# Mutating a minibinder against a CRISPR-associated protein

A phenylalanine projects from a helix of the target, a CRISPR-associated protein from Bacteroidota, and meets the second and third helices of a 68-residue minibinder. However plausible, the structures and binding effects described here are computed, not measured.

Target sequence: MLINLSNHPLSQWSERQREAAHAQFGKVRDIPFPAIDPYATEQEIQNLAKEYFTQIEKMHQHERVKAVHLMGEFSFSFALVDLLKKSGFRVVVSTSERNVTVLENGEKQVKFNFVKFRNY

Starting binder: DNTIVSNVDEAWARLDALLIANGISRSDRQRAKRFYVTRFEAEGGEATVEEIREMAQVFIDTFRLEEQ

Backbone model:
Amino acid sequence: MLINLSNHPLSQWSERQREAAHAQFGKVRDIPFPAIDPYATEQEIQNLAKEYFTQIEKMHQHERVKAVHLMGEFSFSFALVDLLKKSGFRVVVSTSERNVTVLENGEKQVKFNFVKFRNY
Amino acid sequence: DNTIVSNVDEAWARLDALLIANGISRSDRQRAKRFYVTRFEAEGGEATVEEIREMAQVFIDTFRLEEQ
């Protein structure tokens, strides 16, 4: 399975992204990305990352985790990616193509279209 | 001045210079590079010089905590 630890649950993904995830990883399971307190210390961030790492390890014992899709606040993400990779997990991010359209009213519309999963 | 850096190699070079100045090991700098480049490219491919300094500080604080 793919663990989706991001601010965008599977229900918000494009069909292209969902199909790519299912084809590569099978089942997708959402874990909501935690709200990171702007006043949190580096130690508190590290401790929170360890809590999520332990949860992911437990899930892996129940059903094989083929990858973890991780996108969110930078300090927590860095701490958790490091823990996951050191334990042999594959960790991925979504890449997107930026498309800019100039509307008839002169405004710019920026759209991001899913391209692929990329390894951390 | 909020100069925008849109080249990943330049953004990393600026960030790496700050890590070197703070005595961060080559091994830790390589770990930071992998993460930063991956996120920079995935998130639209630009950063201000101030954002680069802020990210460098996140790495420095993390690595120093690990040494304790």

That phenylalanine is the target's Phe78. Mutations are always in the binder, and each variant is built on and compared with the template, the best design so far.

## R34L and F35Y

On helix 2, Arg34 hydrogen-bonds to the backbone of target Tyr120, while Phe35 nestles among target Phe74, Ser77, Phe78, Val81 and Tyr120. With R34L and F35Y introduced, predicted affinity falls sharply. No reliable complex emerges. The largely greasy pocket may reject tyrosine's hydroxyl, though either mutation could be responsible.

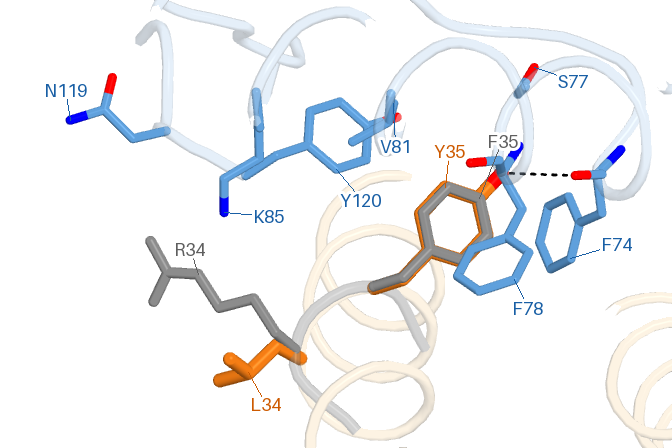
R34L and F35Y near target Phe78, Lys85 and Tyr120, with old side chains gray, new ones orange and target residues blue. In every panel, a dashed line is a polar contact in that particular model; the text goes by what most predictions agree on, which may be fewer bonds.

## L65M

Leu65, on helix 3, rests against target Glu42 and Gln43. Computationally, the binder carrying L65M binds comparably to the template. Methionine also reaches target Gln46, apparently to little benefit, so leucine stays.

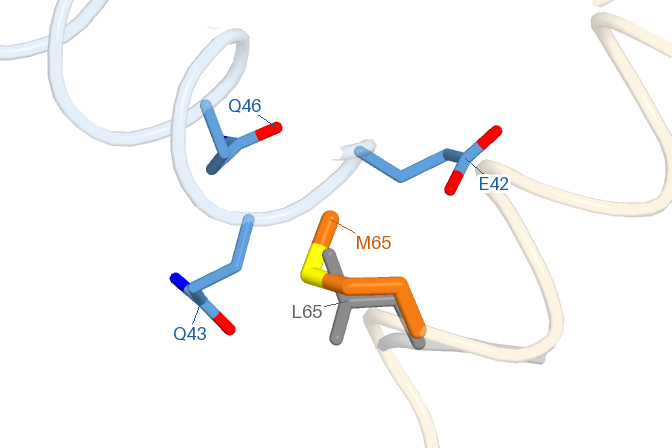
L65M beside target Glu42, Gln43 and Gln46.

## V58Q and F59W

On helix 3, Val58 touches target Ser75, and Phe59 lies against target Phe74 and Phe78. I'd call V58Q with F59W a heavy loser for predicted binding. The binder's placement becomes uncertain, perhaps because larger side chains crowd a close fit.

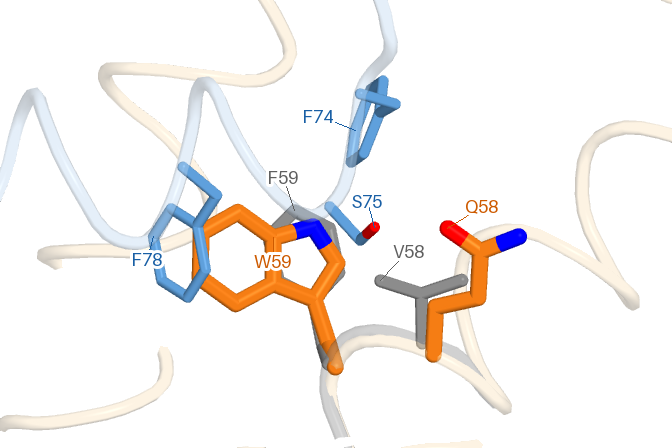
V58Q and F59W overlaid on the template's pose, with target Phe74, Ser75 and Phe78.

## A32Q and F59L

Ala32, on helix 2, has no consistent target contact, whereas Phe59 spans target Phe74 and Phe78. For A32Q with F59L, predicted binding is much lower. There is no dependable structure to inspect. Leucine may cover those rings poorly, or glutamine may need more room than alanine leaves.

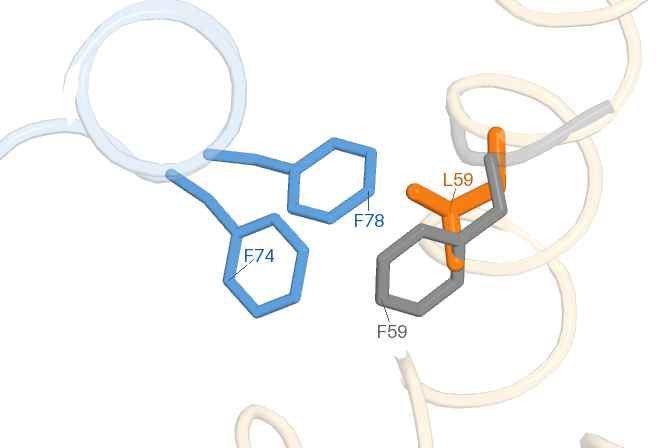
F59L overlaid on the template's pose, with target Phe74 and Phe78.

## R34D and T38V

Arg34 and Thr38, a turn apart, both touch target Tyr120, and the arginine sits near the similarly charged target Lys85. Introduced together, R34D and T38V give an improved predicted affinity.

Asp34 finds no regular partner, while Val38 touches target Val93 as well as Tyr120. Binder Arg31 loses contact with target Phe78. Less charge repulsion, added nonpolar packing or both could explain the gain. This variant becomes the template.

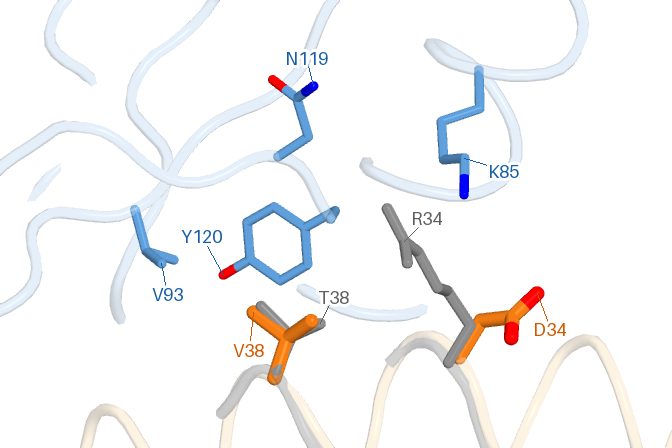
R34D and T38V near target Lys85, Val93 and Tyr120.

## F35M and L65H

Phe35 fills the pocket that includes target Val81, and Leu65 meets target Glu42 and Gln43. With F35M and L65H introduced, modelled affinity falls.

Met35 misses Val81, while His65 adds a hydrogen bond to Gln43. Binder Arg31 regains target Phe78, but binder Tyr36 leaves target Phe74 and binder Arg39 loses its hydrogen bond to target Ser77. Poorer pocket filling may outweigh the gains.

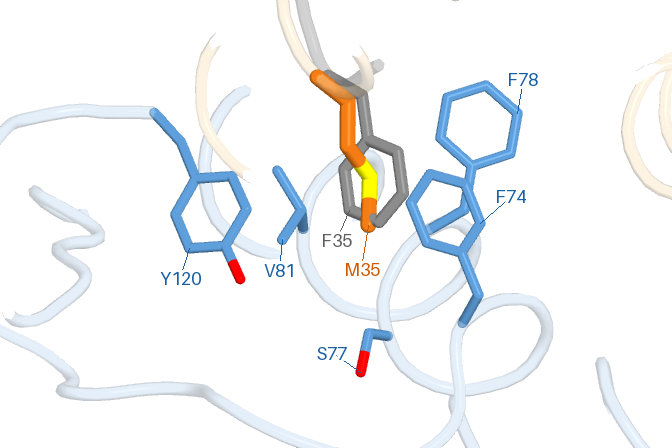
F35M among target Phe74, Phe78, Val81 and Tyr120.

## F35H and F59D

Phe35 and Phe59 both press on target Phe74 and Phe78. Computationally, the binder carrying F35H and F59D binds far less favorably than the template. No convincing arrangement is found, probably because burying polar or charged groups against these rings sheds water without compensation.

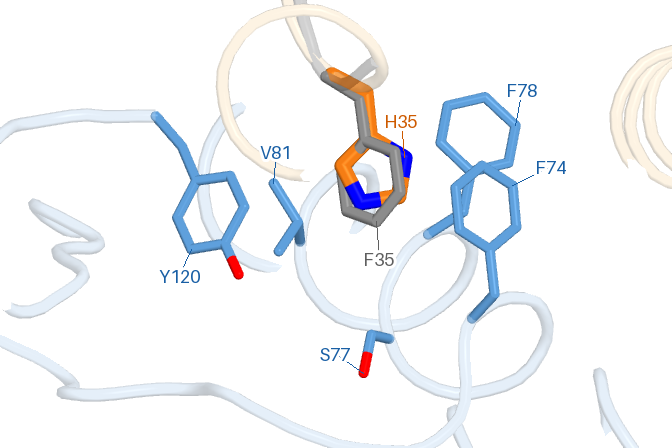
F35H overlaid on the template's pose, with target Phe74, Phe78 and Tyr120.

## R31E and V38M

Arg31, on helix 2, forms a salt bridge with target Asp82 near target Lys86, and Val38 contacts target Val93 and Tyr120. I'd call R31E with V38M a major loser for predicted binding. The geometry is unresolved, but Asp82 could repel glutamate, and methionine might be too long.

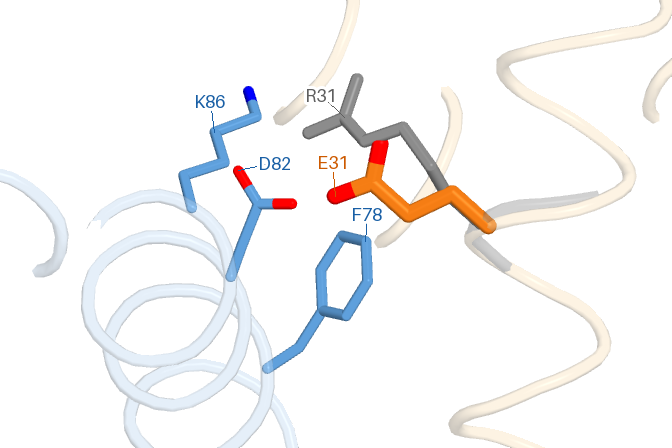
R31E overlaid on the template's pose, with target Phe78, Asp82 and Lys86.

## R39N and F63P

Arg39, on helix 2, touches target Tyr120 and hydrogen-bonds to target Ser77 and the Gly72 backbone. Phe63, on helix 3, leans on target Phe78. For R39N with F63P, predicted binding is far lower. The binder cannot be placed reliably. Asparagine probably lacks arginine's reach, and proline may distort the helix.

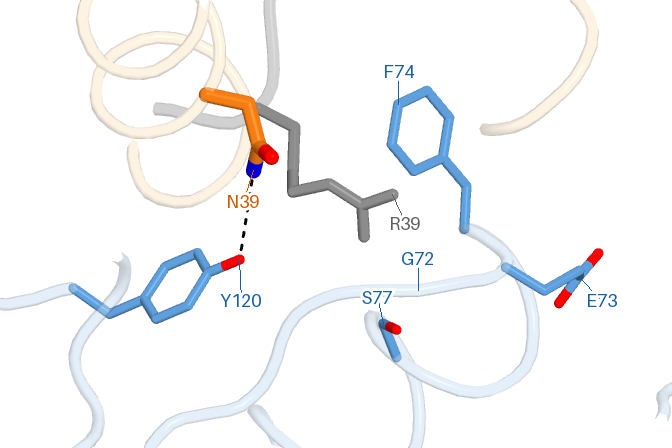
R39N near target Gly72, Ser77 and Tyr120.

## L65V

Leu65 still lies against target Glu42 and Gln43. Introduced into the binder, L65V leaves predicted affinity roughly conserved. Valine keeps both neighbors, suggesting a tolerant position, although binder Arg39 loses its bond to target Ser77. The template is unchanged.

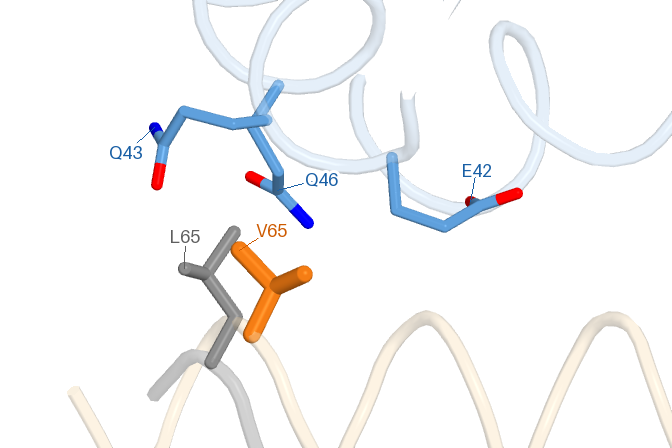
L65V beside target Glu42, Gln43 and Gln46.

## M55N

Met55, on helix 3, touches target Phe74. With M55N introduced, predicted affinity rises. Asparagine keeps that contact, and binder Arg39 and Glu43 now reach target Met71. The shorter side chain may let helix 2 settle closer. M55N joins the template.

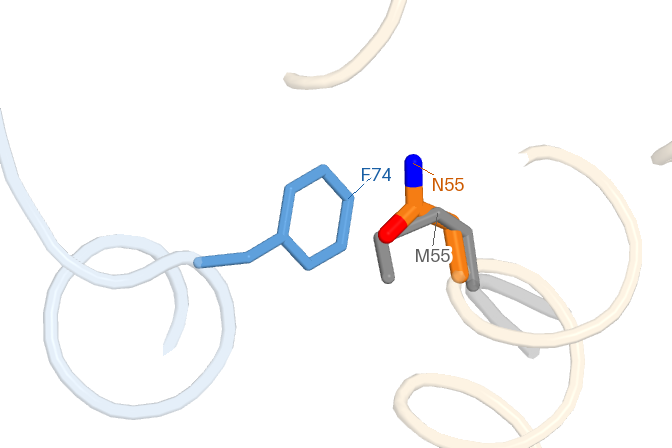
M55N beside target Phe74.

## F35I and N55W

Phe35 occupies its pocket, and Asn55 shares target Phe74 with it. Computationally, the binder carrying F35I and N55W binds much less favorably than the template. No trustworthy complex results. Branched isoleucine may be a poor substitute for a flat ring, and tryptophan may obstruct close approach.

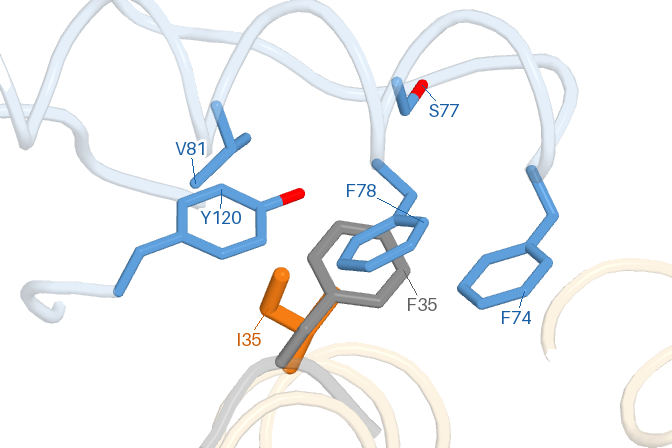
F35I among target Phe74, Phe78, Val81 and Tyr120.

## R39I and N55I

Arg39 contacts target Met71, Phe74 and Tyr120 and hydrogen-bonds to Gly72 and Ser77. Binder Asn55 also touches Phe74. I'd call R39I with N55I a loser for predicted binding by a wide margin.

Both isoleucines retain Phe74, but the hydrogen bonds vanish, and neither Ile39 nor binder Glu43 reaches Met71. Losing arginine's long, hydrogen-bonding side chain is a likely cause, though it is not tested alone.

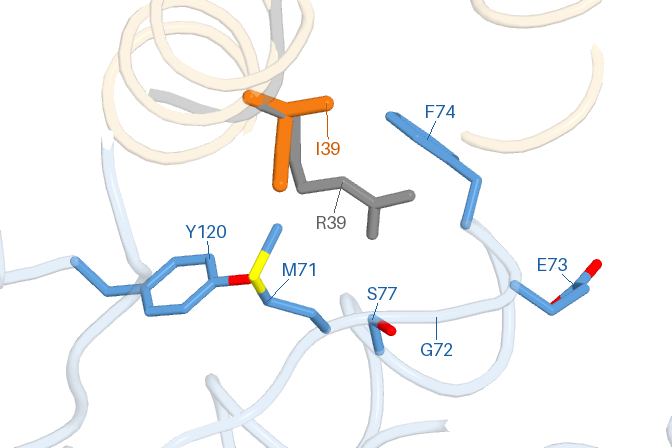
R39I near target Met71, Gly72, Phe74 and Ser77.

## V38A and T62H

In this template, Val38 touches target Tyr120, and Thr62, on helix 3, touches target Phe78. For V38A with T62H, predicted binding is higher.

Ala38 retains Tyr120. His62 keeps Phe78, adds target Ala79 and hydrogen-bonds to target Asp82. Salt bridges appear from binder Asp34 to target Lys85 and from binder Glu66 to target Lys86, which binder Arg31 now touches. Histidine's polar ring seems suited to this border between greasy and charged surfaces, though the smaller alanine may also help. Both mutations enter the template.

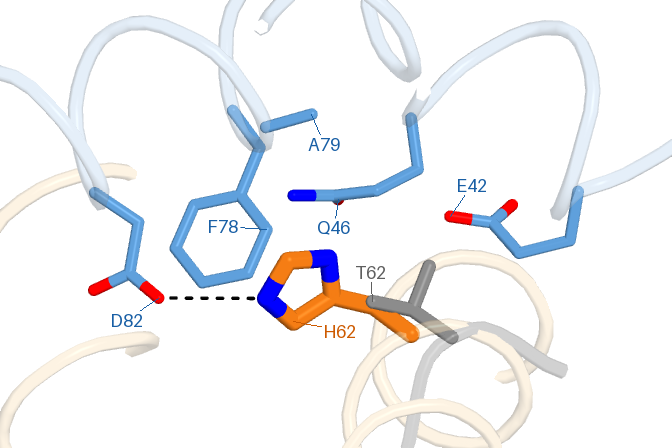
T62H near target Phe78, Ala79 and Asp82.

## R39E and L65A

Arg39 bonds to target Gly72 and Ser77 alongside Met71 and Phe74. Binder Leu65 contacts target Glu42, Gln43 and Gln46. Introduced together, R39E and L65A compromise predicted affinity.

Glu39 keeps Phe74 and hydrogen-bonds to target Tyr120 instead, while Ala65 retains only Glu42. Binder Glu43 leaves Met71, and binder His62 trades its bond to target Asp82 for a backbone hydrogen bond with Gln46. Glutamate's inability to donate arginine's hydrogen bonds probably contributes.

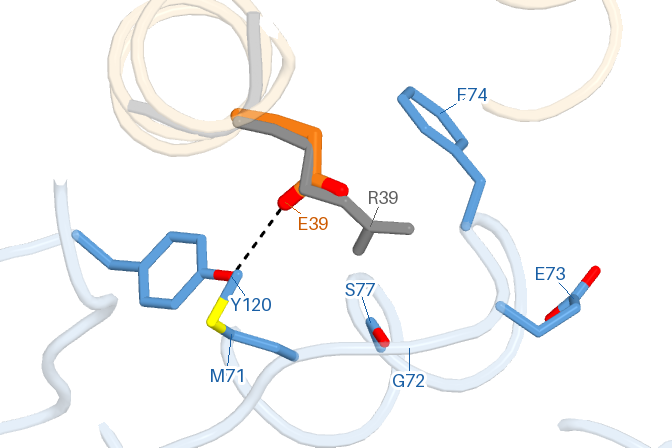
R39E near target Gly72, Phe74, Ser77 and Tyr120.

## H62I

His62 lies against target Phe78 and Ala79 and bonds to target Asp82. With H62I introduced, predicted affinity falls. Isoleucine keeps only Phe78, and target Lys86 loses its packing with binder Arg31 and its salt bridge with binder Glu66. This isolated change suggests that nonpolar contact alone cannot replace histidine, which stays.

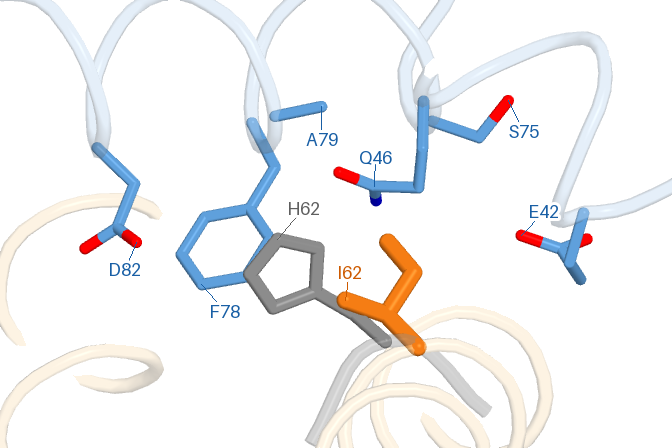
H62I near target Phe78, Ala79 and Asp82.

## What this target wants from a binder

The best design carries R34D, T38A, M55N and T62H. Its interface is modelled with confidence, and it is predicted to bind far better than the starting binder.

Final binder: DNTIVSNVDEAWARLDALLIANGISRSDRQRAKDFYVARFEAEGGEATVEEIRENAQVFIDHFRLEEQ

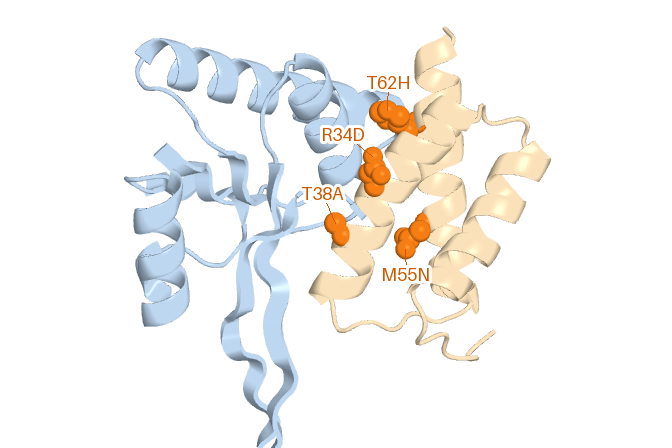
The final complex, with the target pale blue, the binder pale orange and side chains that differ from the start as orange spheres.

The predictions favor an aromatic core, with binder Phe35 and Phe59 against target Phe74 and Phe78, supported by binder Tyr36 and Phe63. Every variant replacing Phe35 or Phe59 fares worse, although each carries a second mutation.

Around that core, they favor Arg39 reaching target Gly72 and Ser77, and Arg31 and His62 engaging target Asp82. They also favor Asp34 opposite target Lys85, a small side chain at binder position 38 and compact asparagine at 55. Position 65 accepts leucine, methionine or valine about equally.

The changes to avoid, judged mostly from paired mutations, are polar or reshaped side chains in the core, bulk at 38 or 55, charge reversal at 31 or 39, and proline within helix 3.